# Fitting a minibinder to FAD synthase

The site on FAD synthase from Methanobrevibacter smithii posed a mixed chemical problem. Its helices carried hydrophobic side chains among many lysines and arginines, while its loops offered backbone groups and acids, so a binder had to cover the greasy parts without stranding the polar ones. Every structure here was predicted, and every verdict on binding was computed from those models rather than measured.

Target sequence: MKKVMATGTFDLLHPGHGIYLNEAKKLGGEDAKLYVVIARDSTVEKRKRYPIVGEQQRLELIKMIKGVDEAYLGNENGDFLKIVEEINPDIIAIGADQRHDITKLQKAINKRGLKAKVERVKAYHNAELDSSCKIIKKIKKMDFKGKINDNCD

Starting binder: SEEERIKAALSAQTDALFDESFDYAEKYPKSEGIKELLAKMIYVDIYGDYDDDPDDEPTVEEYELRLKDAKEIVAKMKKIAAEIEAQ

Backbone model:
Amino acid sequence: MKKVMATGTFDLLHPGHGIYLNEAKKLGGEDAKLYVVIARDSTVEKRKRYPIVGEQQRLELIKMIKGVDEAYLGNENGDFLKIVEEINPDIIAIGADQRHDITKLQKAINKRGLKAKVERVKAYHNAELDSSCKIIKKIKKMDFKGKINDNCD
Amino acid sequence: SEEERIKAALSAQTDALFDESFDYAEKYPKSEGIKELLAKMIYVDIYGDYDDDPDDEPTVEEYELRLKDAKEIVAKMKKIAAEIEAQ
């Protein structure tokens, strides 16, 4: 049984998130356990990005996704390697579109004496609304005068 | 494009600071302060490029913030190293 750790913000959930998590779990084989670390609001806001859904709700939703075995909020101080130590994963899954140098992350993990291998998930694609940006753009294009439910409390 | 060139230049500077941070960690392996700062440098690298949205490219401002954080981390490492060498 292998532990796979995956990270993300998971703001406006879409099928791309599900595909990413499924591909991450596959890295560990048939008996894998998937541990998901969700970025805190403060972490995301340091980058001038502003989640629509708060961190506690993002965490609750991820816990409900089929295939997710455990889910946690990231550390407030941003100590990623401490989270890696606590989970003690066999594999750290990196998204297909993430640009950081896997070699630098692997070197730091090795220097800490941690066993994890950093592996990139295979490329995946393709639902109409498979990014938060696409969802937001569609909402902005909607004709609210004729197509919204004004009964929201 | 010019924006891509700016991002590449900022990224190259951050990469150099990342390498420097590893040099400090290798030179002072018993320093808990430097270990913690290296962990923060890795965090700067991981969460700055992509969270989970393939169409949401980092902005020039995000690359600038990443570089600023990297500079601050290495500056703190330099201070700790100086304190160790003064003993």

The 87-residue binder met the target with three helices and a long acidic loop. Each candidate was made from, and compared with, the best design so far, called the reference.

## The helices and loop around target F80

The first candidate changed F to L at position 22 and A to G at position 39, and was predicted to improve binding. In helix 1, leucine kept the contacts with target K107 and A108 and added K111. In helix 2, alanine had rested against target L81, whereas glycine made a backbone-to-backbone hydrogen bond with F80. Losing the methyl may have allowed a closer approach, though neither substitution was isolated. Both were carried forward.

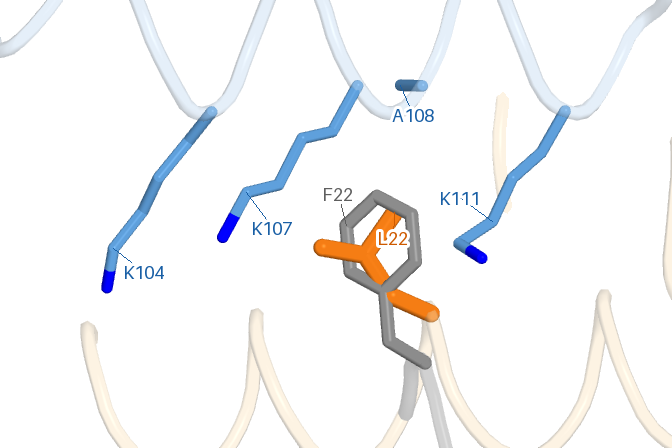
F to L at position 22, with the old side chain gray, the new one orange, and target K104, K107, A108 and K111 blue. In every panel, a dashed line is a polar contact in that particular model; the text follows the consensus of the predictions, so the two can differ.

Changing L to G at position 38, I to F at position 42 and R to Q at position 66 left computed binding about level. The pose shifted. Glycine largely gave up leucine's contacts with target L81 and A108, phenylalanine additionally reached K104, and glutamine removed a positive charge near R47. Gains and losses may have cancelled.

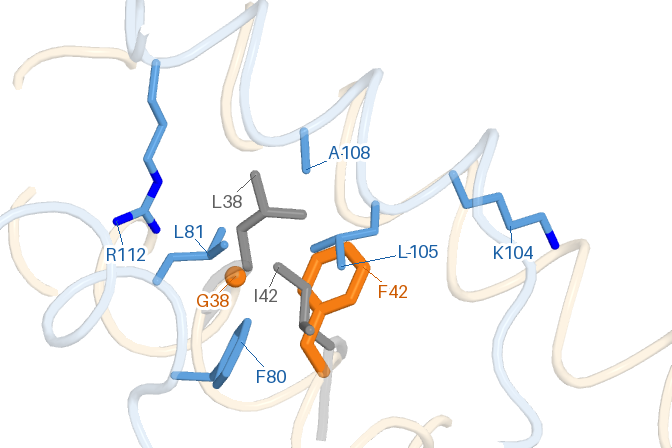
I to F at position 42 and L to G at position 38, with target F80, L81, K104 and A108.

With I to P at position 46, Y to L at position 47 and L to E at position 65, the model saw no real difference. In a shifted pose, proline lost isoleucine's contact with target L105, and position 47 moved from target R47 to F80. Position 65 stayed peripheral.

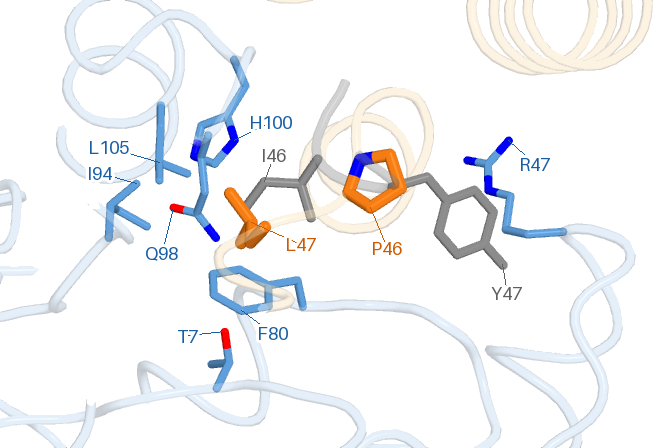
Y to L at position 47 and I to P at position 46, old binder overlaid on the new pose, near target R47, F80 and L105.

Substituting F to D at position 18, Y to V at position 43 and P to E at position 58 also left predicted binding steady. Aspartate only grazed target K104, and valine lost tyrosine's reach to T43 and D79. The glutamate's new salt bridges with target R47 and R99 perhaps compensated.

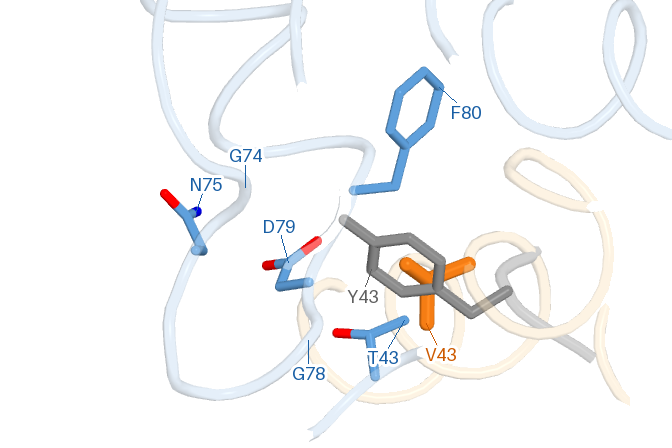
Y to V at position 43, beside target T43, G78, D79 and F80.

I to V at position 42 was predicted to stabilize the complex, and joined the reference. Valine kept target F80, L81 and L105 but released A108, while binder Y50 gained target Q98 and binder D52 gained F10. Trimming one carbon may have let the binder settle differently, with effects reaching the loop.

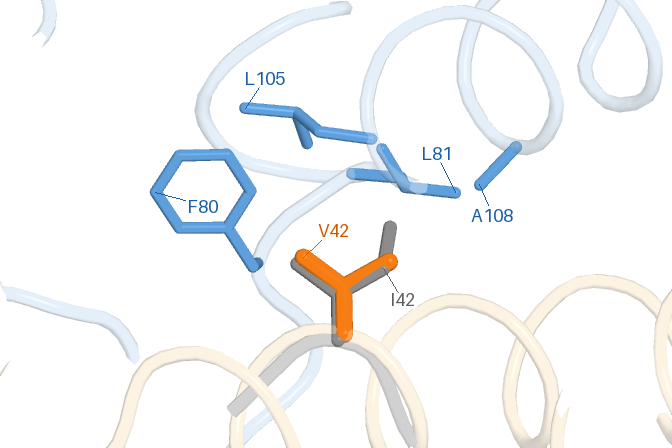
I to V at position 42, among target F80, L81, L105 and A108.

L to W at position 22 sent computed binding sharply down. Tryptophan touched target K111 as well as K107 and A108, but binder E26 lost its salt bridge with K111, and binder L38 came off target L81. The bulky indole probably displaced its neighbours. Leucine stayed.

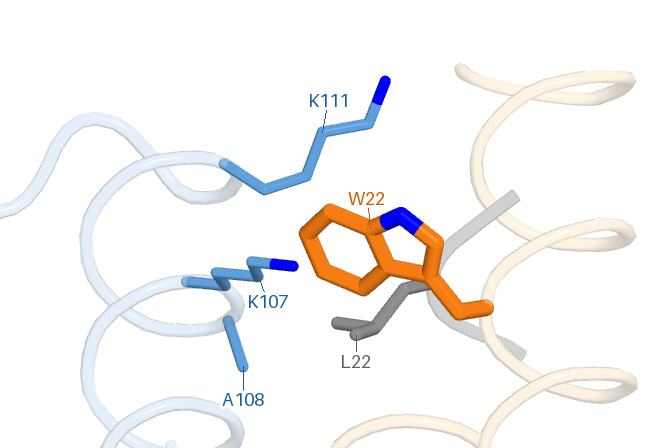
L to W at position 22, against target K107, A108 and K111.

## The acidic loop and helix 3

Together, D to R at position 49, D to Y at position 53 and E to D at position 62 were predicted to impair binding. Arginine hydrogen-bonded to target H100, which binder D45 lost, and binder D62 formed a salt bridge with target R49. Tyrosine abandoned aspartate's hydrogen bonds to the backbone of target S132 and C133, a plausible cost that could not be separated from the others.

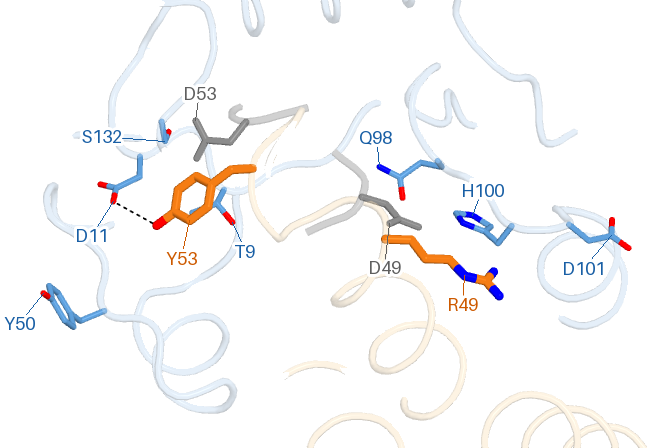
D to Y at position 53 and D to R at position 49, old binder overlaid on the new pose, with target H100 and S132.

A candidate with D to M at position 49, D to T at position 52 and L to A at position 65 was about as likely to bind as the reference, by the model. Neither methionine nor threonine found a lasting partner, and alanine remained marginal. Aspartate's hydrogen bonds to target F10 and H17 vanished; the contacts did not explain why that was tolerated.

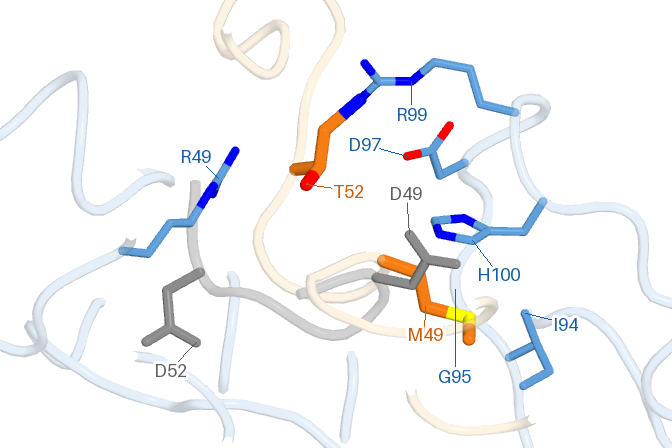
D to T at position 52 and D to M at position 49, old binder overlaid on the new pose, near target D97, R99 and H100.

## Along helices 1 and 2

Computed binding hardly moved with D to K at position 15 and K to R at position 40. Position 15 still lay against target K104 despite the reversed charge. Arginine turned a glancing contact into a hydrogen bond with the backbone of target N77, while binder D45 lost target H100.

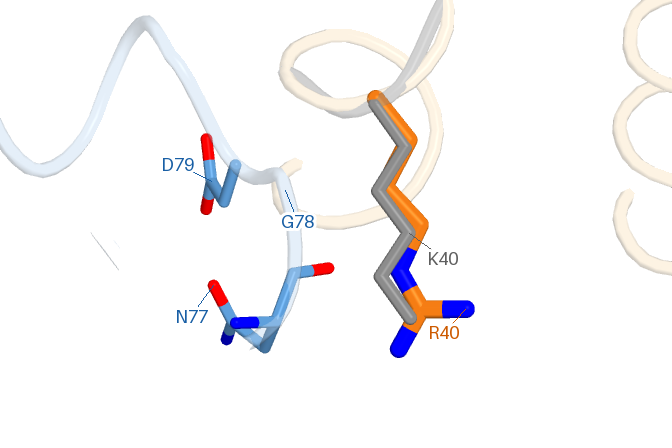
K to R at position 40, beside target N77, G78 and D79.

G to R at position 39 with K to H at position 40 made the binder far less likely to bind, by the model. The complex could not be placed reliably, so there were no new contacts to read. Arginine plausibly could not fit where glycine had met the backbone of target F80, although histidine may have contributed.

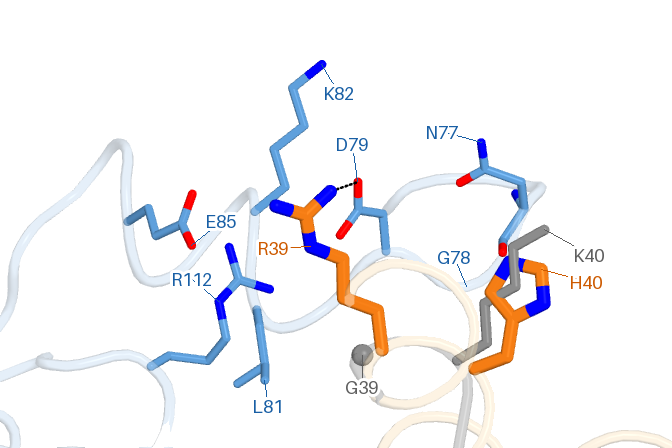
G to R at position 39 and K to H at position 40, with target N77, G78, D79 and L81.

D to Q at position 19 was neutral in the prediction. Its salt bridge with target K104 disappeared, but binder D15 formed one instead, suggesting that either acid could serve.

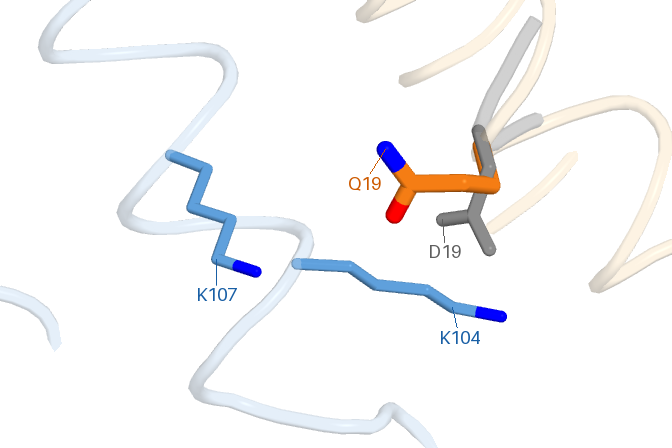
D to Q at position 19, near target K104 and K107.

Combining F to Y at position 18, K to Q at position 35 and Y to W at position 47 left modelled binding much as before. Tyrosine added a hydrogen bond to the backbone of target K104, and glutamine preserved lysine's contacts with R112. Tryptophan lay along target K46 and R47, while the backbone hydrogen bond to R47 passed to binder G48.

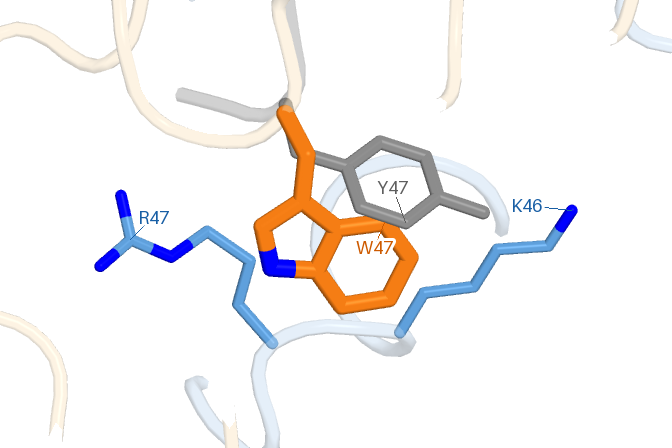
Y to W at position 47, alongside target K46 and R47.

E to P at position 26 made no appreciable difference to predicted stability. Proline still touched target K111 but could not form glutamate's salt bridge, so losing that bridge was probably not the whole trouble with tryptophan at position 22.

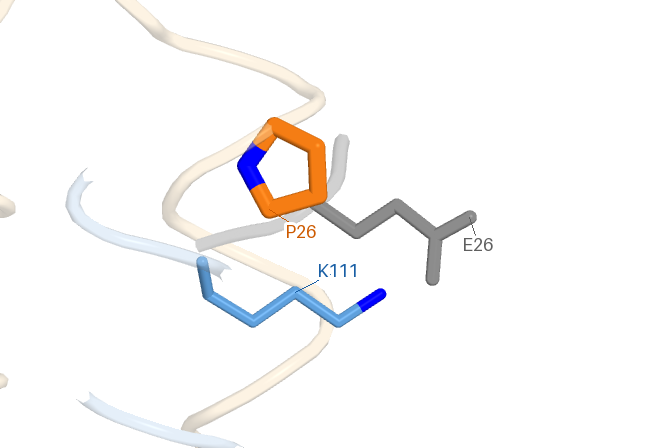
E to P at position 26, next to target K111.

## The loop and its flanks

With D to P at position 49, computed binding went up, giving a new reference. Aspartate had merely brushed target R99; proline nestled against F80 and H100 and made a backbone hydrogen bond to T7. Its ring probably supplied nonpolar surface while restraining the loop in a useful shape.

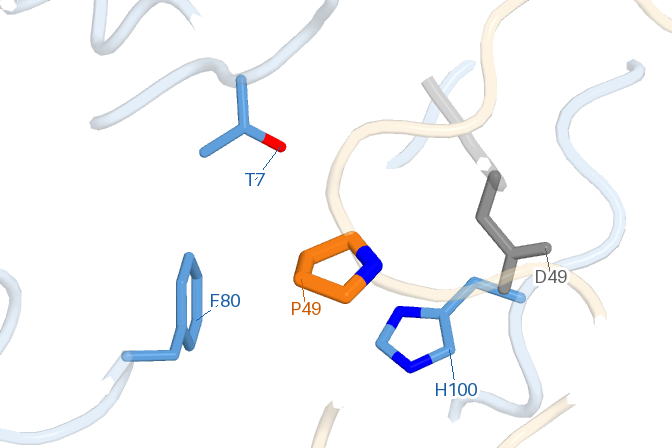
D to P at position 49, old binder overlaid on the new pose, with target T7, F80 and H100.

The combination of F to I at position 18, G to H at position 48 and D to W at position 55 was predicted to destabilize the complex. The pose shifted, isoleucine kept target K104, and histidine found no stable partner. Tryptophan exchanged a hydrogen bond with target S131 for contact with S132 and I136. Losing that bond or glycine's flexibility could have mattered.

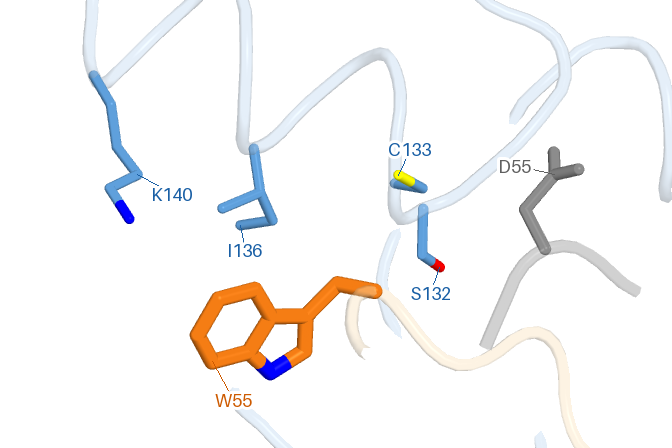
D to W at position 55, old binder overlaid on the new pose, near target S132, C133 and I136.

Changing I to P at position 46, E to V at position 62 and R to S at position 66 was predicted to improve binding, and all three were kept. Position 46 had no consistent contact before or after. Valine lay against target R47 and K48, where glutamate had only skimmed R47, and serine removed a positive charge beside R47. Better packing and less repulsion were both plausible, but neither was isolated.

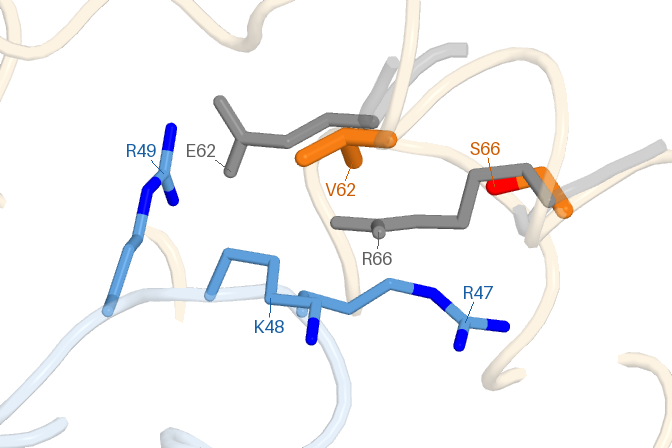
E to V at position 62 and R to S at position 66, with target R47, K48 and R49.

## The whole interface

That candidate was the best overall, with predicted binding far better than at the start. It carried L22, G39, V42, P46, P49, V62 and S66.

Final binder: SEEERIKAALSAQTDALFDESLDYAEKYPKSEGIKELLGKMVYVDPYGPYDDDPDDEPTVEVYELSLKDAKEIVAKMKKIAAEIEAQ

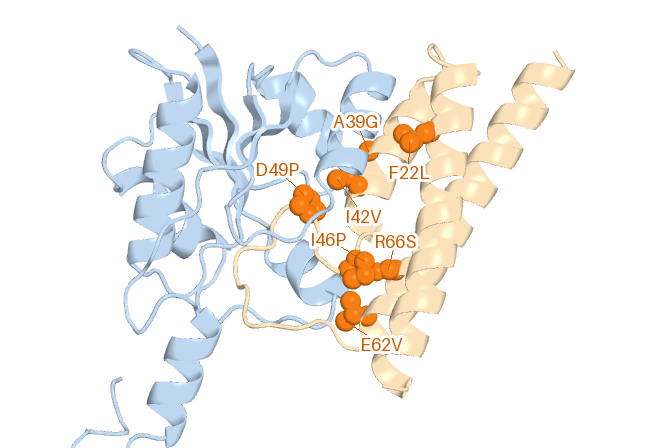
The final complex, with the target pale blue, the binder pale orange and side chains differing from the start as orange spheres.

The predictions favored compact binder residues against the target's helices: leucine at 22 by K107 and K111, glycine at 39 against the F80 backbone, and valine at 42 among F80, L81 and L105. In the loop they favored proline at 49, and the best model had binder Y50 against the target's strands, with D53 and D55 hydrogen-bonding to target C133 and S131. Beside target R47 and K48, they favored valine at 62 and serine at 66, as a set with proline at 46.

The changes to avoid, by the model, were tryptophan at 22 and, on evidence from combined substitutions only, large side chains at 39, 48, 53 or 55. Individual salt bridges from helix 1 appeared dispensable, and extra contacts alone did not guarantee better predicted binding.